# Side-chain swaps in a nanobody directed at CbpM

The target was the chaperone modulatory protein CbpM from Thiomonas. The site considered here combined helical surface with adjoining loops, and the binder was a 120-residue nanobody (VHH).

Target sequence: MNAPSNANAAPLVGVVLEEQIDITVDQVCALCRVERTQIVHLVEEGVIDPMQPASAVAQWRFSGEALARARRAVRLQRELELNPAAAALVLDLLDEIAALREALRR

Starting nanobody: QVQLQESGGGLVQPGGSLRLSCAASGFTSGFSLFSWVRQAPGEGREWVSSIFWSSGRAYYADSVKGRFTIARDNVKNTLYLLMDSLKSDDTAVYYCARFEPGPEDVPSSWGQGTQVTVSS

Folding the sequences together gives this model.
């Protein structure tokens, strides 16, 4: 079989494919229903970061976490009419709230 | 038309430091991603670091993180790579490159490269 060894060693990992598969810009675009330039702008504004950025955008790869964050950013931009910088700020504030809530649970 | 010219390479002992420069001209505005890429003898090109010109947000390959710093000077239109704690593995020709945003990979502008040699 052409699968890498241990590709099927963790069934739970197989269910969470986005975290185990390097996701291309075009896949992020398709899943978020946006153009490539919108994803590039999210990277520039720091909303998401590629796992291994390169000079060519086609060579960028993203984690499943970055995809999830991109989906949230796109949703904020559409629902609240936020520009990318504002969406980045809102997401940063939401992250801080989550971190503070986690700290309080200790 | 974007023109890129690297300088600052040279011979240095392990643990030493160098600052590479890339003079950039002919670009305007908006989104621009600038990168340092290196090529050791007999190897393919290896991405080293990138910076978004506008925001200054920077990224590094794991092999150079903590040792190299990418920076840009908007007034001089110059990209820098500050290299500290140099190792023999850092020996390579270093190129700067610019990527323009778009729906496809546009051939980036490349400089001619500057040689960095780390040896005792």
């Amino acid at each position: 079989m052409n699968a890498p060894s241990n590709a099927n060693a963790a069934p739970l990992v197989g269910v969470v494919l986005e975290e185990q598969i390097d996701i291309t810009v075009d896949q992020v675009c398709a899943l978020c229903r946006v153009e490539r330039t919108q994803i590039v702008h999210l990277v520039e504004e720091g909303v998401i970061d590629p796992m291994q950025p390169a000079s060519a955008v086609a060579q960028w790869r993203f984690s499943g976490e970055a995809l999830a964050r991109a989906r949230r950013a796109v949703r904020l931009q559409r629902e609240l009419e936020l520009n990318p910088a504002a969406a980045a700020l809102v997401l940063d504030l939401l992250d801080e709230i989550a971190a503070l809530r986690e700290a309080l649970r200790r | 038309q974007v023109q890129l010219q690297e300088s600052g390479g040279g011979l240095v002992q392990p643990g030493g430091s160098l600052r590479l420069s890339c003079a950039a001209s002919g670009f305007t505005s908006g989104f621009s991603l600038f990168s340092w890429v290196r090529q050791a003898p007999g190897e393919g090109r290896e991405w080293v670091s990138s910076i978004f010109w506008s925001s200054g947000r920077a990224y590094y390959a794991d092999s150079v993180k903590g040792r190299f710093t990418i920076a840009r000077d908007n007034v001089k239109n110059t990209l820098y790579l500050l290299m500290d704690s140099l190792k023999s593995d850092d020996t390579a020709v270093y190129y700067c490159a610019r990527f323009e945003p778009g729906p496809e990979d546009v051939p980036s502008s490349w400089g001619q490269g500057t040689q960095v040699t780390v040896s005792s």

All structures and outcomes below came from computation, and no affinity was measured. Each candidate was built from, and compared with, the best design so far, called the parent. Residues were numbered sequentially along each chain, without an antibody numbering scheme.

## Phe99Glu

Phe99Glu, in CDR3, was predicted to be strongly affinity-enhancing. Glutamate kept the ring's contacts with target Ala56 and Val57 and added a hydrogen bond to the Val57 backbone, which a phenyl group cannot make and which probably contributed to the gain. Elsewhere, binder Phe31 reached target Thr37 and binder Pro101 reached target Val57, while binder Asp105 stopped packing against target Ala58. This candidate became the parent.

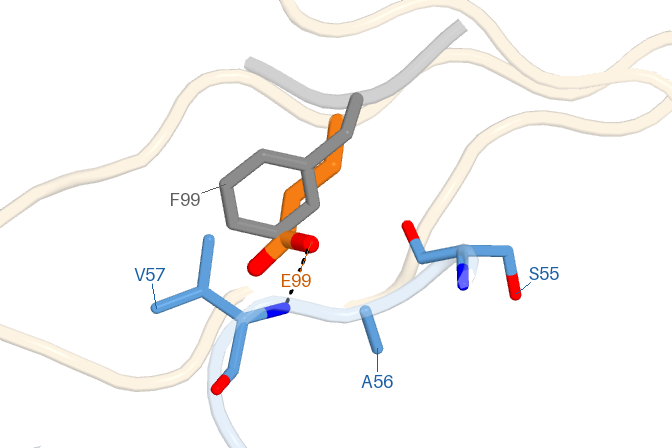
Phe99Glu beside target Ser55, Ala56 and Val57, with the old side chain gray, the new one orange and target residues blue. Here and below, any dashes link polar atoms that lie close in one sampled model; the discussion ignores those that don't recur across predictions.

## Ser35Met

For the Ser35Met candidate, the computed strength of binding shrank. Both side chains at this CDR1 position lay against target Ser55, so the larger methionine found no new partner, and binder Phe31 lost its contact with target Thr37. The swap was dropped.

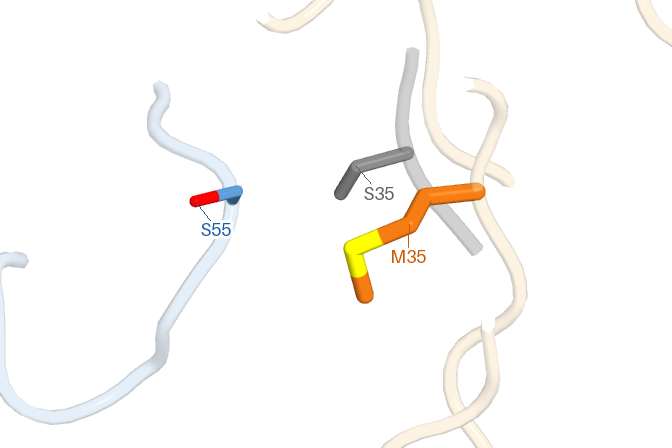
Ser35Met beside target Ser55.

## Asp105Val

Modelling suggested that Asp105Val hindered recognition of the target. The CDR3 aspartate had formed a salt bridge with target Arg36, which the uncharged valine only grazed. Losing that charge pair apparently outweighed a new backbone hydrogen bond between binder Ser55 and target Glu44, and the parent was retained.

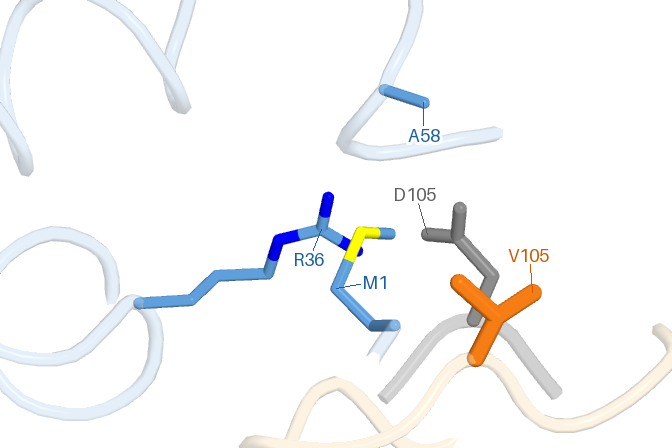
Asp105Val with target Met1, Arg36 and Ala58.

## Ser50Tyr + Gly102His

Introduced into the parent, Ser50Tyr + Gly102His severely impaired predicted binding. Ser50 in CDR2 had lightly touched target Ala54 and Ser55, as Gly102 in CDR3 had target Arg36 and Thr37. The candidate could not be placed reliably and was set aside. Crowding by the larger side chains was plausible, but neither swap could be blamed individually.

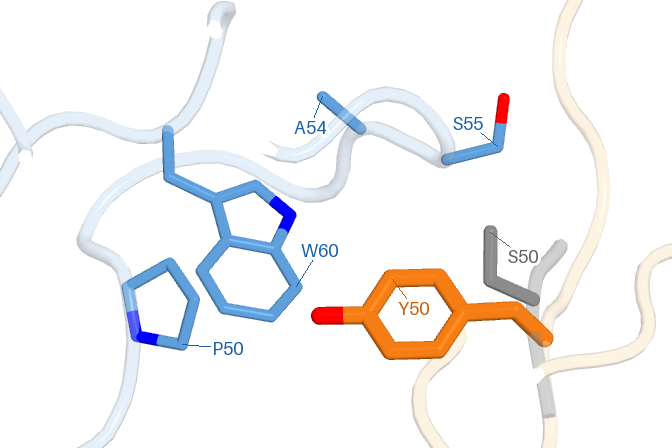
Ser50Tyr with target Pro50, Ala54, Ser55 and Trp60.

## Pro101Thr

The Pro101Thr candidate was predicted to bind about as well as the parent, which stayed in place. Threonine kept the CDR3 proline's contact with target Val40 but not Val57. Binder Phe31 lost its packing against target Thr37, Val40 and His41, a loss perhaps offset by a backbone hydrogen bond between binder Ser55 and target Glu44.

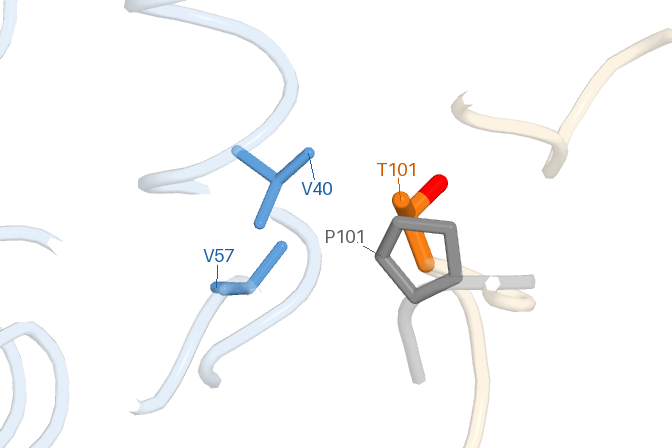
Pro101Thr with target Val40 and Val57.

## Pro101Met

Pro101Met was computed to be affinity-reducing and was not kept. Like proline, methionine rested against target Val40 and Val57, and binder Ser54 and Ser55 even gained hydrogen bonds to target Glu44. The contacts did not explain the decline.

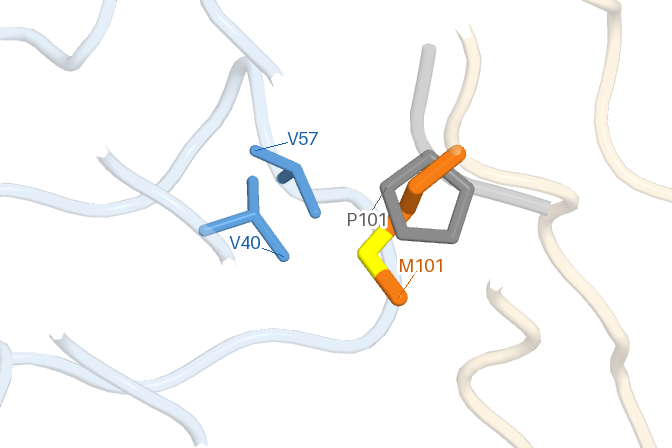
Pro101Met with target Val40 and Val57.

## Phe34Met

With Phe34Met, the expected strength of binding fell, so phenylalanine stayed. Neither residue at this CDR1 position made steady contact with the target. The effect was presumably indirect: binder Phe31 lost touch with target Thr37, although binder Ser55 gained a backbone hydrogen bond to target Glu44.

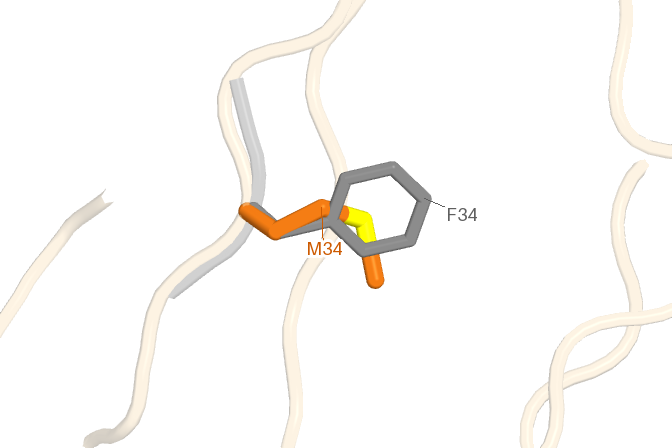
Phe34Met, with no target residue close enough to be drawn.

## Arg57Glu

The model indicated that Arg57Glu greatly hindered recognition. In the parent, this CDR2 arginine lay against target Glu44 and Gly46 and formed a salt bridge with target Asp49. The candidate had no dependable bound arrangement and was discarded. Reversing the charge between acidic neighbours probably replaced attraction with repulsion.

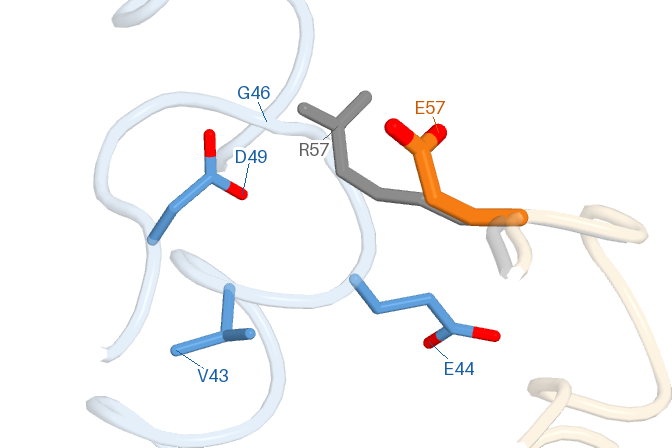
Arg57Glu laid onto the parent's pose, with target Val43, Glu44, Gly46 and Asp49.

## Ser55Ala

Swapped into the parent's CDR2, Ser55Ala boosted predicted binding and was carried forward. Alanine sat against target Glu44 as serine had, while binder Arg57 ceased to pack there. The hydroxyl thus seemed dispensable, although the contacts gave no clear reason for the improvement.

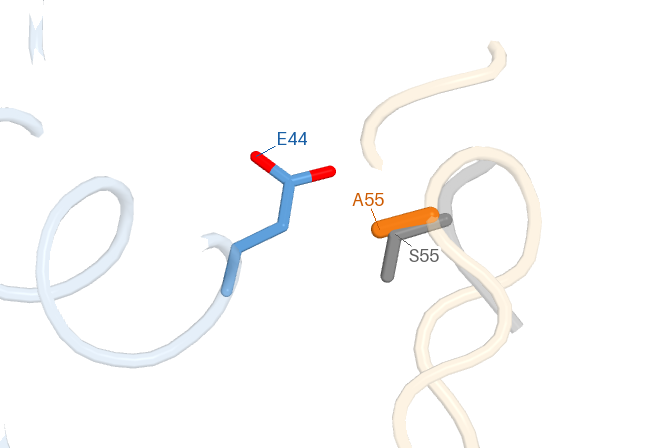
Ser55Ala beside target Glu44.

## Glu104Ser

The Glu104Ser candidate was modelled as a weaker binder than its parent and was not retained. Glu104 in CDR3 had made a backbone hydrogen bond to target Arg36, which serine merely brushed. The salt bridge from binder Asp105 to that arginine also disappeared, suggesting that the swap loosened this stretch of the loop.

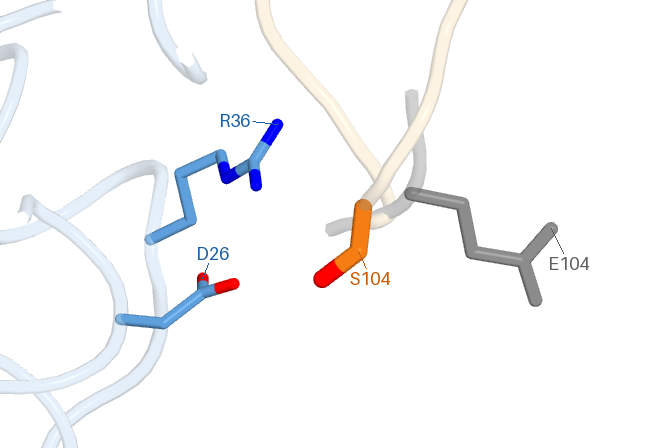
Glu104Ser with target Asp26 and Arg36.

## Tyr59Arg

Tyr59Arg was predicted to be strongly affinity-reducing. The CDR2 tyrosine had hydrogen-bonded to the target's Val43 backbone and Asp49 while lying against target Asp49, Pro50 and Pro53. The candidate yielded no reliable complex and was dropped. A charge complementary to Asp49 was apparently no substitute for the ring and its hydroxyl.

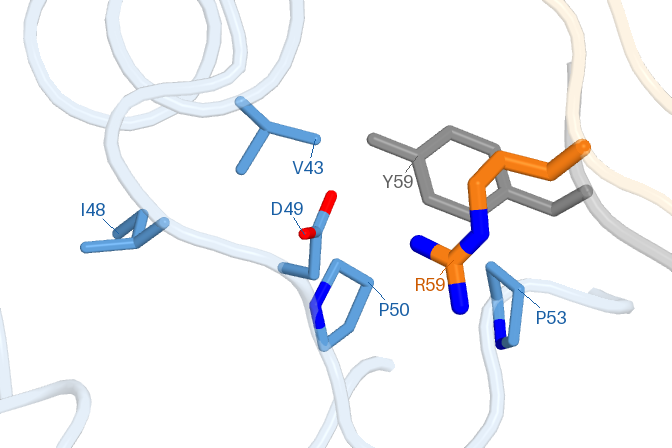
Tyr59Arg with target Val43, Ile48, Asp49, Pro50 and Pro53.

## Glu99Phe

For Glu99Phe, the computed strength of binding shrank sharply. The restored phenylalanine touched target Ser55, giving up glutamate's packing against target Val57 and its hydrogen bond to that backbone. Binder Phe31 also parted from target Thr37, and binder Ser35 from target Ser55. The reversal supported a role for a hydrogen-bond acceptor here, and Glu99 stayed.

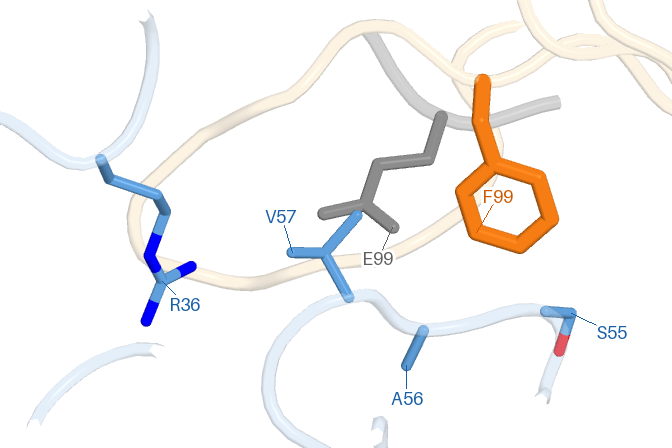
Glu99Phe with target Arg36, Ser55, Ala56 and Val57.

## Tyr59Ser

Modelling suggested that Tyr59Ser hindered recognition, and tyrosine was kept. Serine made no lasting target contact, its hydroxyl probably lying too close to the binder's backbone to reach target Val43 or Asp49. The penalty was milder than with arginine, perhaps because a gap was easier to accommodate than a long, charged side chain.

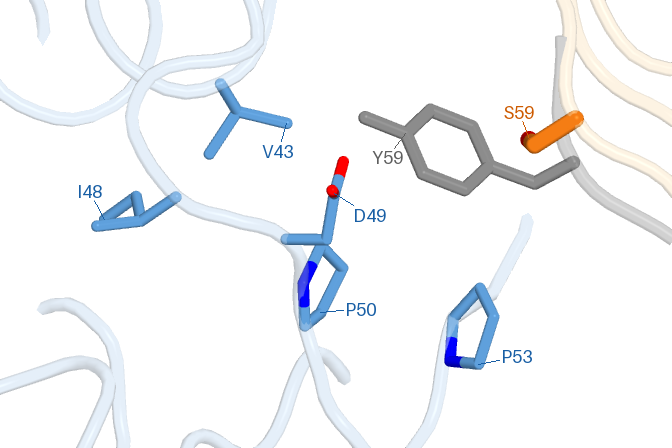
Tyr59Ser with target Val43, Ile48, Asp49, Pro50 and Pro53.

## Pro101Asn

Placed in the parent, Pro101Asn severely impaired modelled binding and was rejected. Asparagine contacted target Thr37 and Val40 instead of Val40 and Val57, and binder Phe31 lost target Thr37. A polar amide may have suited this valine surface poorly; losing Val57 was not explanation enough, since threonine had done so without penalty.

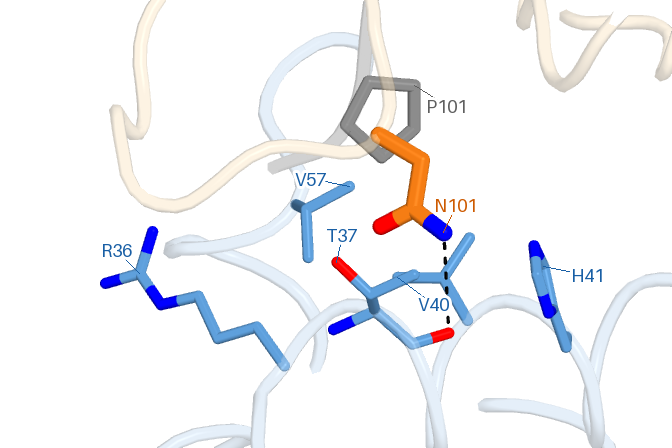
Pro101Asn with target Arg36, Thr37, Val40, His41 and Val57.

## Ala55Thr + Pro101Ile

The Ala55Thr + Pro101Ile candidate was predicted to be the stronger binder and became the parent. Thr55 kept alanine's packing against target Glu44 and added a hydrogen bond to its backbone, while Ile101 retained target Val40 but not Val57. Binder Ser54 also gained a hydrogen bond to target Glu44, and binder Glu99 a salt bridge with target Arg36. These polar links may have explained the gain, which could not be assigned to either swap alone.

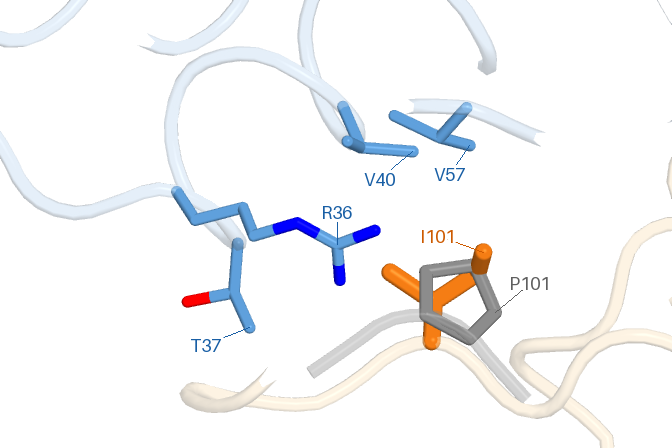
Pro101Ile with target Arg36, Thr37, Val40 and Val57.

## Tyr59Arg + Glu99Thr

Tyr59Arg + Glu99Thr was computed to be strongly affinity-reducing. Tyr59 had engaged target Asp49, Pro50 and Pro53, and Glu99 had engaged target Arg36, Ala56 and Val57. No trustworthy placement emerged, and the parent stood. Because Tyr59Arg alone had been very damaging in an earlier parent, the effect of Glu99Thr remained unresolved.

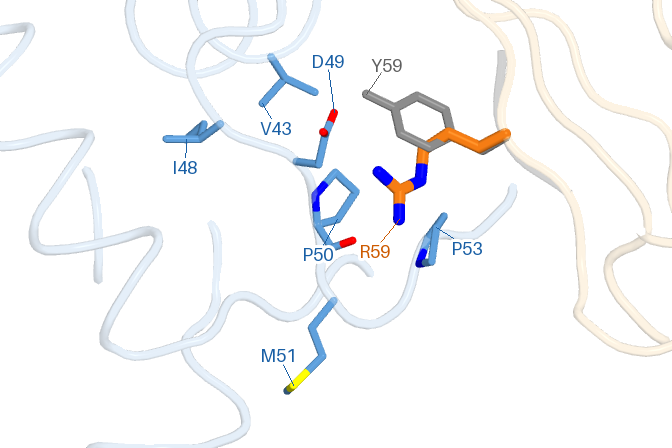
Tyr59Arg laid onto the parent's pose, with target Val43, Asp49, Pro50 and Pro53.

## Glu104Tyr

With Glu104Tyr, the predicted strength of binding persisted. Glutamate only skimmed target Arg36 in this parent, whereas tyrosine made a backbone hydrogen bond to it. A negative charge therefore seemed unnecessary at this position, despite the earlier penalty for serine. The swap was not adopted.

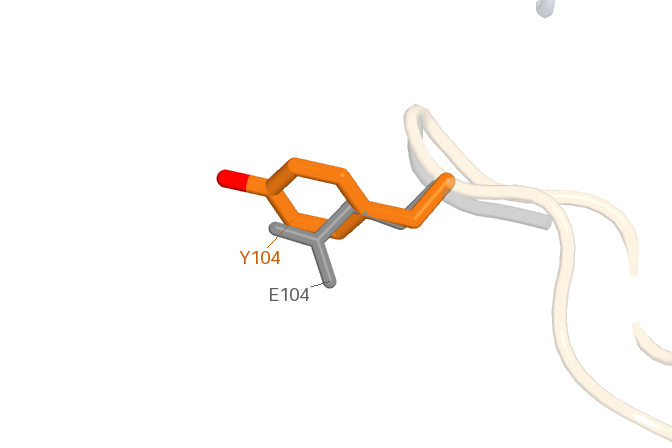
Glu104Tyr, with no target residue close enough to be drawn.

## Phe31Leu + Ile101Pro

The model suggested that Phe31Leu + Ile101Pro had little effect on recognition, and the parent was unchanged. Leucine in CDR1 covered target Thr37, Val40, His41 and Glu44, as phenylalanine had. Proline regained target Val57 alongside Val40, but target Arg36 lost its salt bridge with binder Glu99 and its backbone hydrogen bond with binder Gly102. Gains and losses may have cancelled.

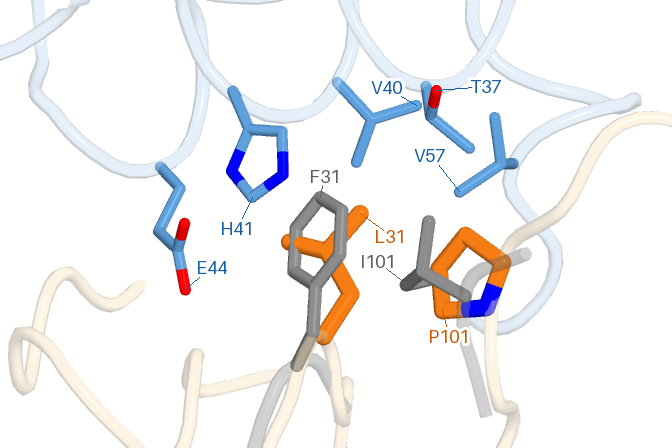
Phe31Leu + Ile101Pro, with the parent laid onto the new pose beside target Thr37, Val40, His41, Glu44 and Val57.

## Pro103Glu

Swapped into the parent, Pro103Glu did not appreciably alter predicted binding and was not kept. The CDR3 proline had scarcely reached target Arg36 and Thr37. Glutamate packed against both and hydrogen-bonded to their backbones and to the Thr37 side chain. It also lay against target Glu35, where repulsion between like charges may have offset those bonds.

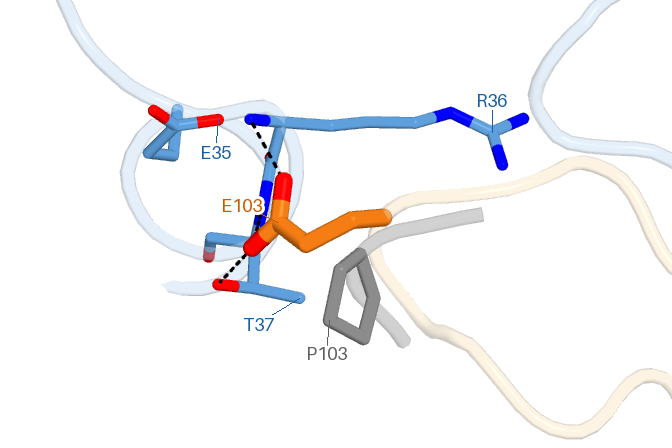
Pro103Glu with target Glu35, Arg36 and Thr37.

## The resulting design and the target's preferences

The best design overall was the Ala55Thr + Pro101Ile candidate, which differed from the start by Ser55Thr + Phe99Glu + Pro101Ile. It was predicted to bind far better than the starting nanobody, and its interface was modelled with confidence.

Final nanobody: QVQLQESGGGLVQPGGSLRLSCAASGFTSGFSLFSWVRQAPGEGREWVSSIFWSTGRAYYADSVKGRFTIARDNVKNTLYLLMDSLKSDDTAVYYCAREEIGPEDVPSSWGQGTQVTVSS

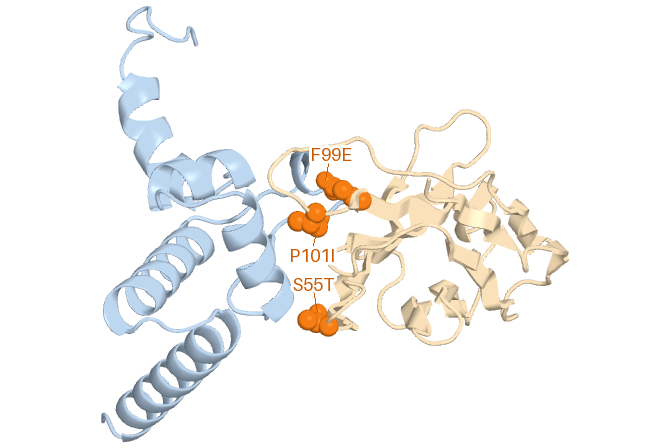
The whole final complex, with the target pale blue, the binder pale orange and side chains that differ from the start as orange spheres.

In CDR3, the predictions favored acidic side chains at binder positions 99 and 105. Both paired with target Arg36, and Glu99 also bonded to the target's Val57 backbone. Binder position 101, facing target Val40, accepted proline, threonine or isoleucine, the last tested only alongside Thr55.

In CDR2, they favored the positive charge of Arg57 beside target Asp49, and Tyr59 for its hydrogen bond to that aspartate and its packing against target Pro50 and Pro53. At binder position 55, facing target Glu44, alanine was preferred to serine, and threonine featured in the best combination. Binder Phe31, Leu33, Trp47 and Phe52 supplied hydrophobic packing, although only Phe31 was varied, with leucine tolerated in a paired swap.

The predictions argued against phenylalanine at binder position 99, valine at 105, glutamate at 57, arginine or serine at 59, and asparagine or methionine at 101. They also disfavored methionine at 34 or 35, serine at 104, and tyrosine at 50 combined with histidine at 102. Overall, they rewarded matched charges and well-placed hydrogen bonds, while added contact alone was no guarantee of a gain.